Side-chain changes in a minibinder against a Sphingobacteriaceae metal-sulfur cluster assembly factor

Target sequence: MIAFDISNSSDGIKDKLITCLKTVIDPELFINIVDLGLVYAVKFDGKKMLISVQMTLSSKFCPMGDSIIIATKNSLERDFNNFKAEVNVVWEPEWNYKFISPEGLKILGE

Starting binder, 82 residues: QYDYDIADIEILIRALQRRIAGYKDTITVLEALLKASSSKASRADLQSMINALKRLIANHRGIIAEIERDQAKNRAREAANQ

Backbone model:
């Protein structure tokens, strides 16, 4: 589950963040990064105009890792006008297939 | 972290295996095109696509191997508790 720290914002920011992050597709498994379980935390500060994401990658040697980081930053800055997005890659806890959500599993099974 | 039952594990493994099979089929077609190609640029592009598909297969196989290792651990734990 994603840990949210939301300040200085209107109702519905959490849902908007989730919807925005779901547009980012992992190029190895072709599932969005939320349902794949790659996003661990999101901090939103409406006063500072800052979004900070903690996420991981499905493997340490993922050659597409920089691409996902850039796509995540760009997606957030596209949807949240005048915000700066920071994406921090963390390796703890290590990603595991058990992090795939029921929705992600359903998508995989299609 | 989700707690998958046996049916969910089967869905996941089947999905990964289906993707692997599709990638292998595509590699077969690309290898045939590579053999028929005389252009140096086309051959380089075809080889790059083949290499990317092989990497995807390896990644998917890695996830399947992890799932199978976890299943073996659960069986051993259940046997020890009996």
């Amino acid at each position: 589950m994603i840990a949210f720290d939301i300040s200085n914002s209107s109702d519905g920011i959490k849902d908007k963040l989730i919807t925005c992050l779901k547009t980012v597709i992992d190029p190895e498994l072709f599932i969005n990064i939320v349902d794949l379980g790659l996003v661990y935390a999101v901090k939103f500060d409406g006063k500072k105009m800052l979004i900070s994401v903690q996420m991981t990658l499905s493997s340490k040697f993922c050659p597409m890792g920089d691409s996902i980081i850039i796509a995540t930053k760009n997606s957030l800055e596209r949807d949240f006008n005048n915000f700066k997005a920071e994406v921090n890659v963390v390796w703890e806890p290590e990603w595991n297939y058990k992090f795939i959500s029921p929705e992600g599993l359903k998508i995989l099974g299609e | 972290q989700y707690d998958y039952d046996i049916a969910d594990i089967e869905i996941l493994i089947r999905a990964l295996q289906r993707r692997i099979a599709g990638y292998k089929d595509t590699i077969t077609v690309l290898e045939a095109l590579l053999k028929a190609s005389s252009s140096k640029a086309s051959r380089a592009d075809l080889q790059s696509m083949i290499n990317a598909l092989k990497r995807l297969i390896a990644n998917h196989r890695g996830i399947i191997a992890e799932i199978e290792r976890d299943q073996a651990k659960n069986r051993a734990r259940e046997a020890a508790n009996q």

The site on this assembly factor has two parts. Near the target's C-terminus, Y97, K98, F99, L105 and L108 meet the binder's N-terminal loop, helix 1 and the later turns of helix 2. The target loops carrying E28, L29, F30 and P63 form the other part, which helix 2 also reaches.

The structures and the effects on binding described here are all computed predictions, not measurements. Each mutant is compared with the parent, meaning the best design up to that point, and all changes are in the binder.

1. Changing Y to F at position 23 probably improves binding. In helix 1, the tyrosine only grazes target E28 and F30, and the phenylalanine has no consistent contact in this mutant. Binder Y4 also loses its hydrogen bond to the backbone of target Y97. Dropping the hydroxyl may suit a partly nonpolar environment, but the contacts don't explain the gain. This mutant becomes the parent.

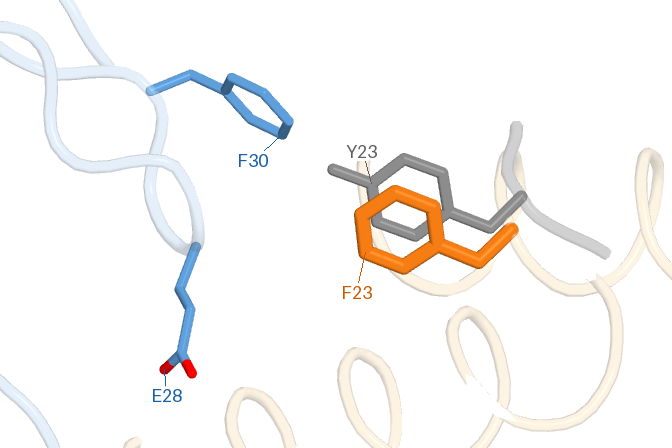
Y to F at position 23 beside target E28 and F30, with the old side chain gray, the new one orange and target residues blue. Dashes in these pictures mark polar contacts in a single prediction; the discussion ignores those that don't recur across predictions.

2. With Y to S at position 2 and H to R at position 60, binding drops sharply, per the model. In the parent, Y2 makes a backbone-to-backbone hydrogen bond with target K98 and lies across target F99 through P102, while H60 in helix 2 rests on target L29. The mutant cannot be placed reliably on the target. Disturbing both parts of the site at once may be the trouble, and neither change can be blamed alone.

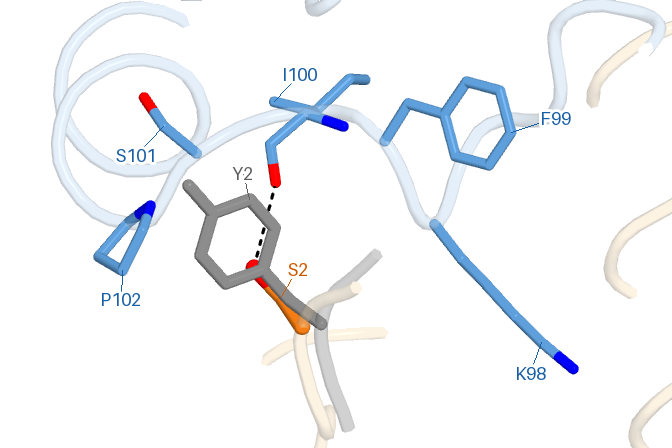
Y to S at position 2, with target K98 through P102.

3. Under L to P at position 16, predicted affinity goes far down. The leucine only brushes target L29, yet the mutant has no dependable bound arrangement. The likely cause is the fold: proline lacks the amide hydrogen that a helix needs, and here it sits well inside helix 1.

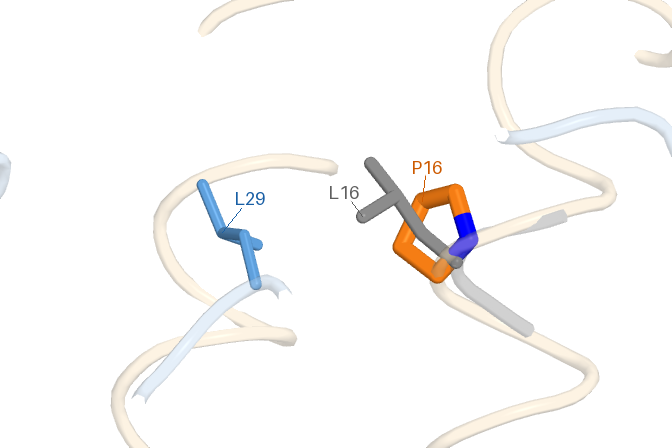
L to P at position 16, overlaid on the parent's pose, near target L29.

4. Changing Y to R at position 2 probably makes no difference to binding. Of the tyrosine's contacts, arginine keeps only target P102, and the salt bridge from binder D70 to target K98 also goes. Meanwhile, binder Y4 gains a hydrogen bond to the backbone of target Y97 and contact with target K98, which may compensate. The parent keeps Y2.

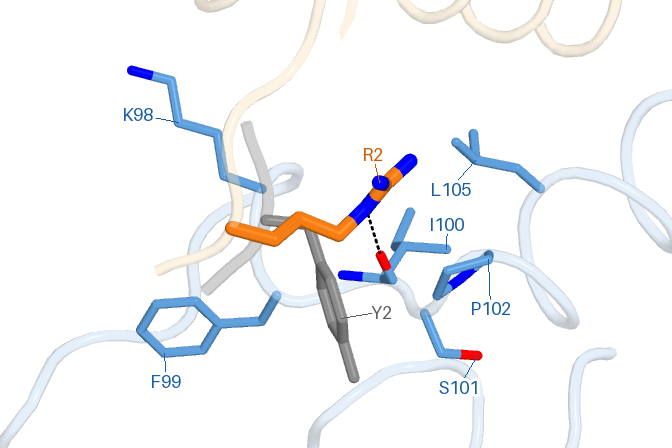
Y to R at position 2, with target K98 through P102 and L105.

5. With D to N at position 5, binding holds steady, per the model. Neither residue at this loop position keeps any contact with the target, so the charge seems unimportant. Farther away, binder R55 picks up target P63 and binder R18 loses its hydrogen bond to the backbone of target G109. The change is not kept.

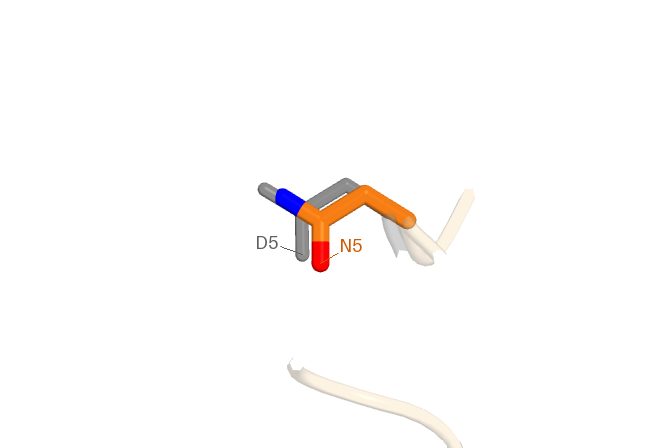
D to N at position 5, with no target residue close enough to draw.

6. Under Q to Y at position 1 and L to K at position 56, expected affinity goes down. Both residues at position 1 lean on target F99. In helix 2, K56 still lies against target E28 and adds a hydrogen bond to the backbone of target P27, but binder N59 loses its hydrogen bond to target E28. Lysine forms no salt bridge to repay the cost of partly burying its charge, which could explain the drop, though its effect is not isolated.

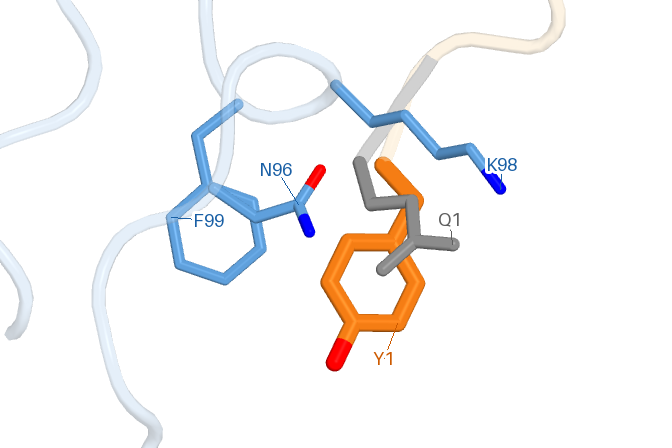
Q to Y at position 1, with target N96, K98 and F99.

7. Changing L to W at position 12 probably impairs binding. From helix 1, leucine touches target Y97 and L105, and tryptophan extends that to I100 and L108. However, binder Y4 no longer rests on target Y97, and binder I11 leaves target L105. The large ring appears to win its contacts by crowding out its neighbors.

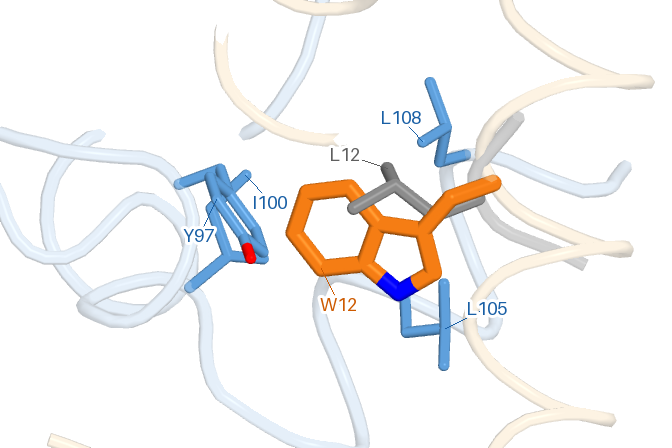
L to W at position 12, among target Y97, I100, L105 and L108.

8. With L to V at position 12, modelled binding drops. Valine touches target L105 and L108 but no longer reaches Y97, and binder D70 loses its salt bridge to target K98. Valine is shorter than leucine and less comfortable in a helix. Taken with the tryptophan result, this suggests that leucine is about the size this spot accepts.

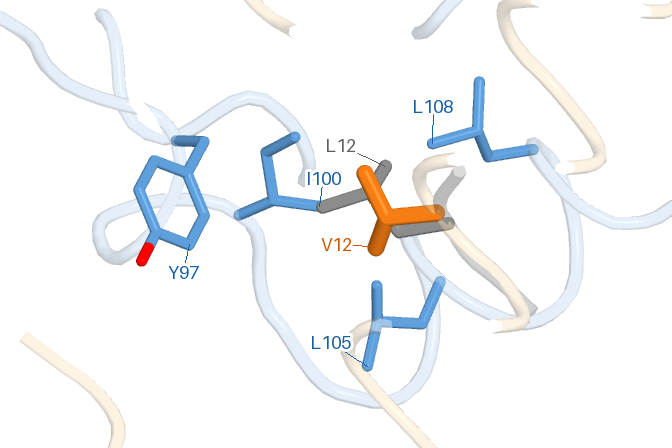
L to V at position 12, among target Y97, I100, L105 and L108.

9. Under I to V at position 57, predicted affinity holds steady. Neither side chain engages the target from this helix 2 position, and the only new contact is binder R55 against target P63. Removing a methyl group away from the interface seems harmless, and the parent stays as it is.

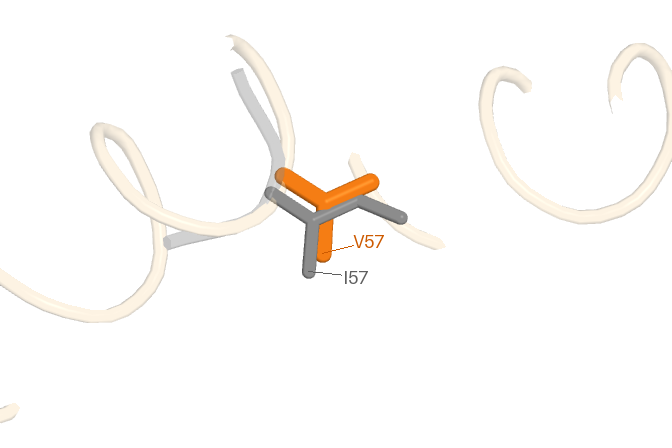
I to V at position 57, with no target residue near enough to show.

10. Changing I to W at position 63 probably weakens binding. Isoleucine in helix 2 sits against target L29 and W95. Tryptophan keeps both and also reaches target E28 and S58, so lost contacts don't account for the result. One possibility is that the bulky ring shields those polar groups from water without giving them a hydrogen bond.

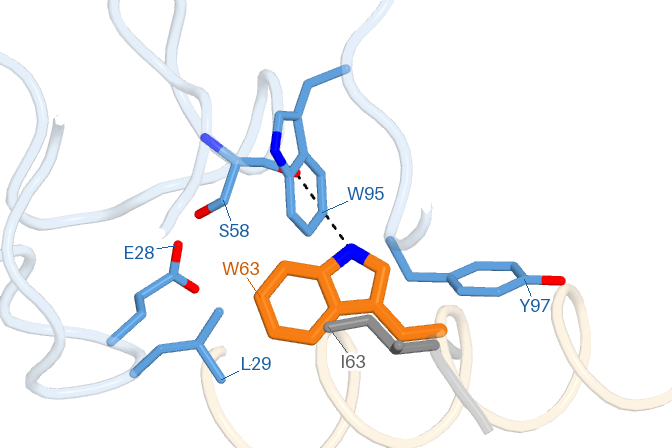
I to W at position 63, with target E28, L29, S58, W95 and Y97.

11. With I to E at position 11 and R to A at position 19, binding falls in the model. Both are in helix 1. Position 11 gives up target L105 for G109. R19 hydrogen-bonds to the backbone of target L29 and touches target F30 and L108, whereas alanine reaches none of them. A charge beside a hydrophobic patch and a truncated side chain are both plausible costs, and this pair cannot separate them.

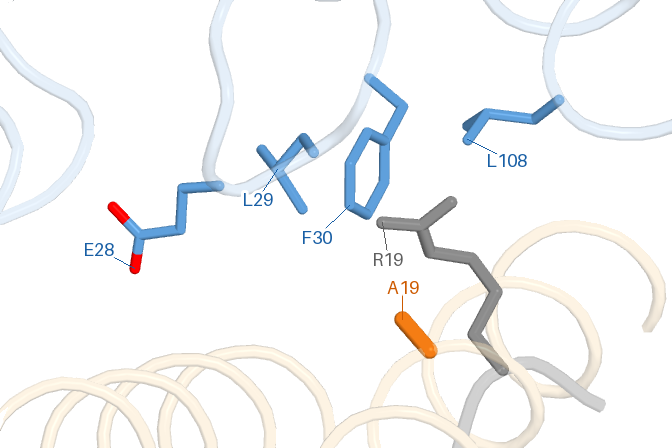
R to A at position 19, with target E28, L29, F30 and L108.

12. Under Y to I at position 2, computed affinity goes down. Isoleucine retains the backbone hydrogen bond with target K98 and contact with P102, but loses target F99, I100 and S101. That can't be the whole explanation, since arginine loses those too and is tolerated. Perhaps a β-branched side chain fits this loop poorly.

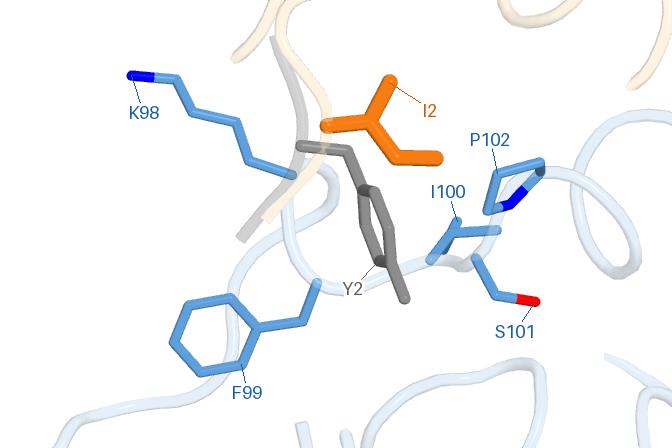
Y to I at position 2, with target K98 through P102.

13. Changing N to R at position 59 and E to N at position 66 probably leaves binding as it is. In helix 2, position 59 trades a hydrogen bond to target E28 for contact with target S59, and position 66 nearly lets go of target Y97. The salt bridge from binder D70 to target K98 is lost as well. Neither original side chain looks essential, but the pair is not carried forward.

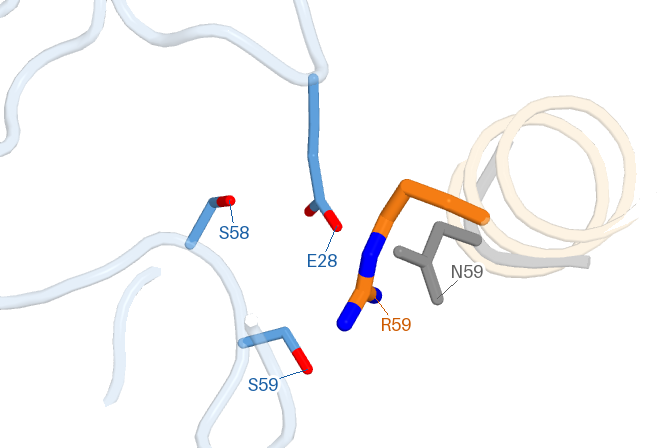
N to R at position 59, with target E28, S58 and S59.

14. With Y to Q at position 4 and N to H at position 59, modelled binding is about level. Glutamine loses the tyrosine's contact with target Y97 and its hydrogen bond to the backbone of target I100, and binder Q1 and Y2 loosen too. Histidine replaces the hydrogen bond to target E28 with one to S58 and nestles against target E28 and L29. A loss and a gain may be cancelling; the parent is unchanged.

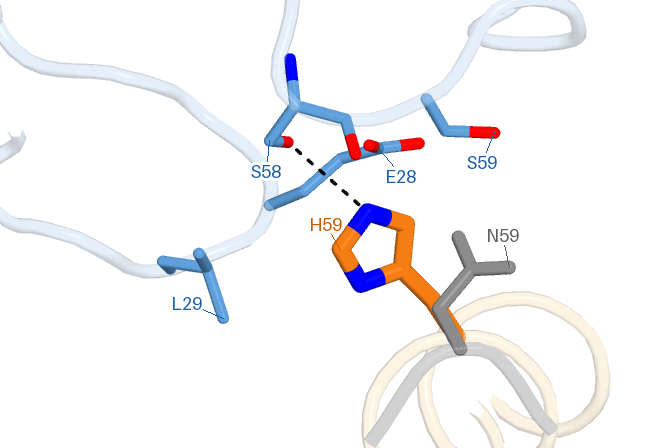
N to H at position 59, with target E28, L29, S58 and S59.

15. Under I to A at position 67, predicted affinity goes up a lot. Both side chains touch target Y97 from helix 2. With alanine, binder Y4 also reaches target K98 and binder L16 reaches target L108. A reasonable reading is that isoleucine is too bulky against the tyrosine ring, while alanine, which also favors a helix, lets the surfaces settle together. This mutant becomes the parent.

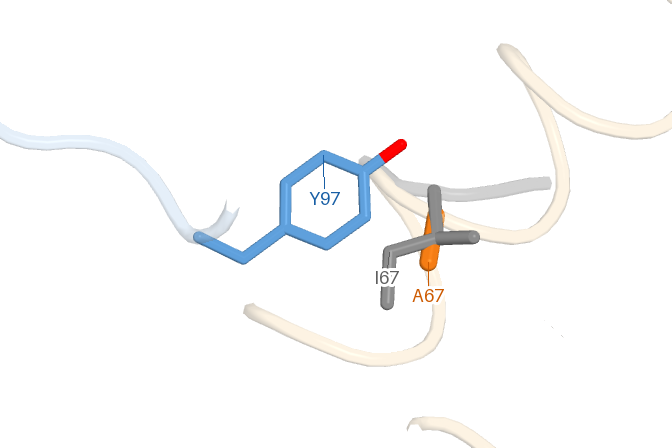
I to A at position 67, against target Y97.

16. With A to I at position 67 and D to E at position 70, binding drops steeply, per the model. Glutamate preserves aspartate's hydrogen bond to target Y97 and salt bridge to K98, though not its packing against the ring. The contacts just gained by binder Y4 and L16 disappear. Given the previous mutant, the returning isoleucine is the likely main cause, with glutamate's share unknown.

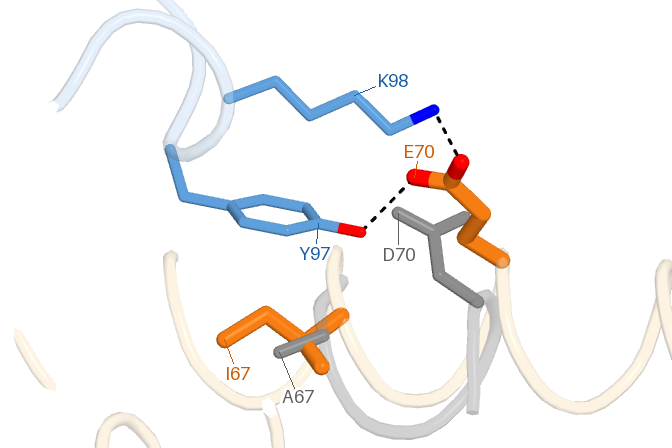
A to I at position 67 and D to E at position 70, with target Y97 and K98.

17. Under A to S at position 15 and H to R at position 60, expected affinity falls a long way. Serine still touches target L108, putting a hydroxyl by a nonpolar side chain, while position 60 moves from target L29 to E28. Binder Y4 stops resting on target Y97 and K98, and binder L12 leaves target L105. R60 also appears in mutant 2, which makes it a suspect, but it is never tested alone.

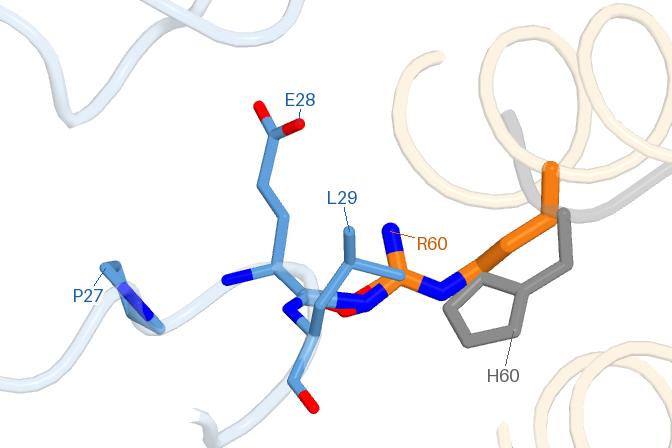
H to R at position 60, with target P27, E28 and L29.

18. Changing R to Q at position 18 probably has no effect on binding. Arginine reaches from helix 1 to hydrogen-bond with the backbone of target G109, while glutamine makes no lasting contact. A bond at the rim of an interface competes with water, which may be why it is dispensable. The parent keeps R18.

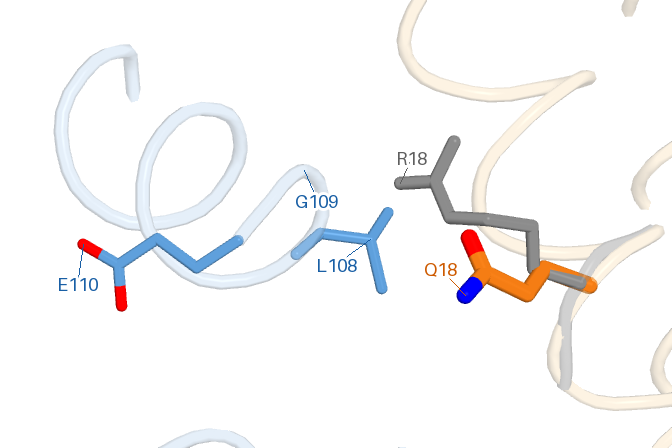
R to Q at position 18, with target L108, G109 and E110.

19. With R to L at position 19 and L to I at position 56, binding rises, per the model. Position 19 gives up its hydrogen bond to the backbone of target L29 and its contact with L108, and lies against target L29 and F30 instead. I56 keeps target E28 and adds P63, while binder A52 and R55 gain target P63 and F61, respectively. Better hydrophobic coverage of the target loops is the likely reason, with the credit belonging to the pair. Both changes are kept.

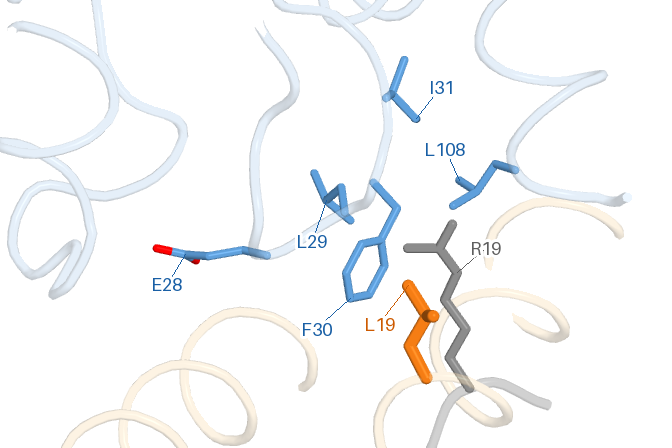
R to L at position 19, with target E28, L29, F30, I31 and L108.

The best design overall is mutant 19, which differs from the start by L19, F23, I56 and A67 and is predicted to bind far better.

Final sequence: QYDYDIADIEILIRALQRLIAGFKDTITVLEALLKASSSKASRADLQSMINALKRIIANHRGIIAEAERDQAKNRAREAANQ

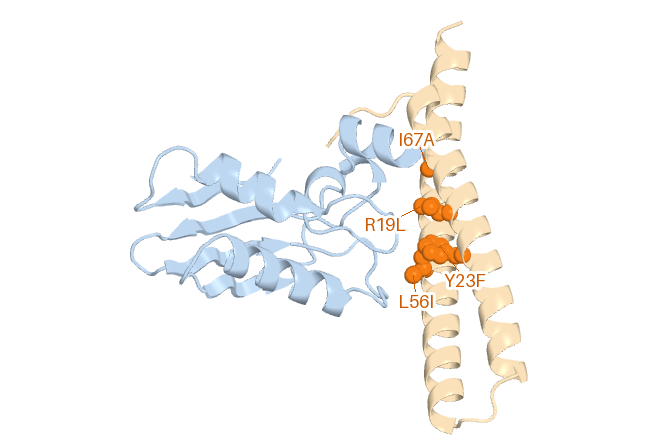
The final complex, with the target pale blue, the binder pale orange and the side chains that differ from the start as orange spheres.

Around target Y97 and L105, the predictions favor closely matched sizes. The clearest preferences are a small residue, alanine, at binder position 67 and a medium hydrophobic one, leucine, at 12. Binder Y2, Y4 and I11 complete that surface, and D70 supplies polar contacts to target Y97 and K98. Toward the target loops, the predictions favor nonpolar side chains: F at binder position 23, and L at 19 together with I at 56, while H60 and I63 stay in place. Binder positions 5, 18 and 57 tolerate the changes tried, as do 59 and 66 within pairs.

The predictions argue against proline within helix 1, tryptophan at 12 or 63, valine at 12, and isoleucine at 2 or 67. New charges at 11, 56 and 60 also look unfavorable, although that evidence comes only from paired changes. On this target, a side chain that touches more residues is not necessarily better, so check what it does to its neighbors' contacts as well.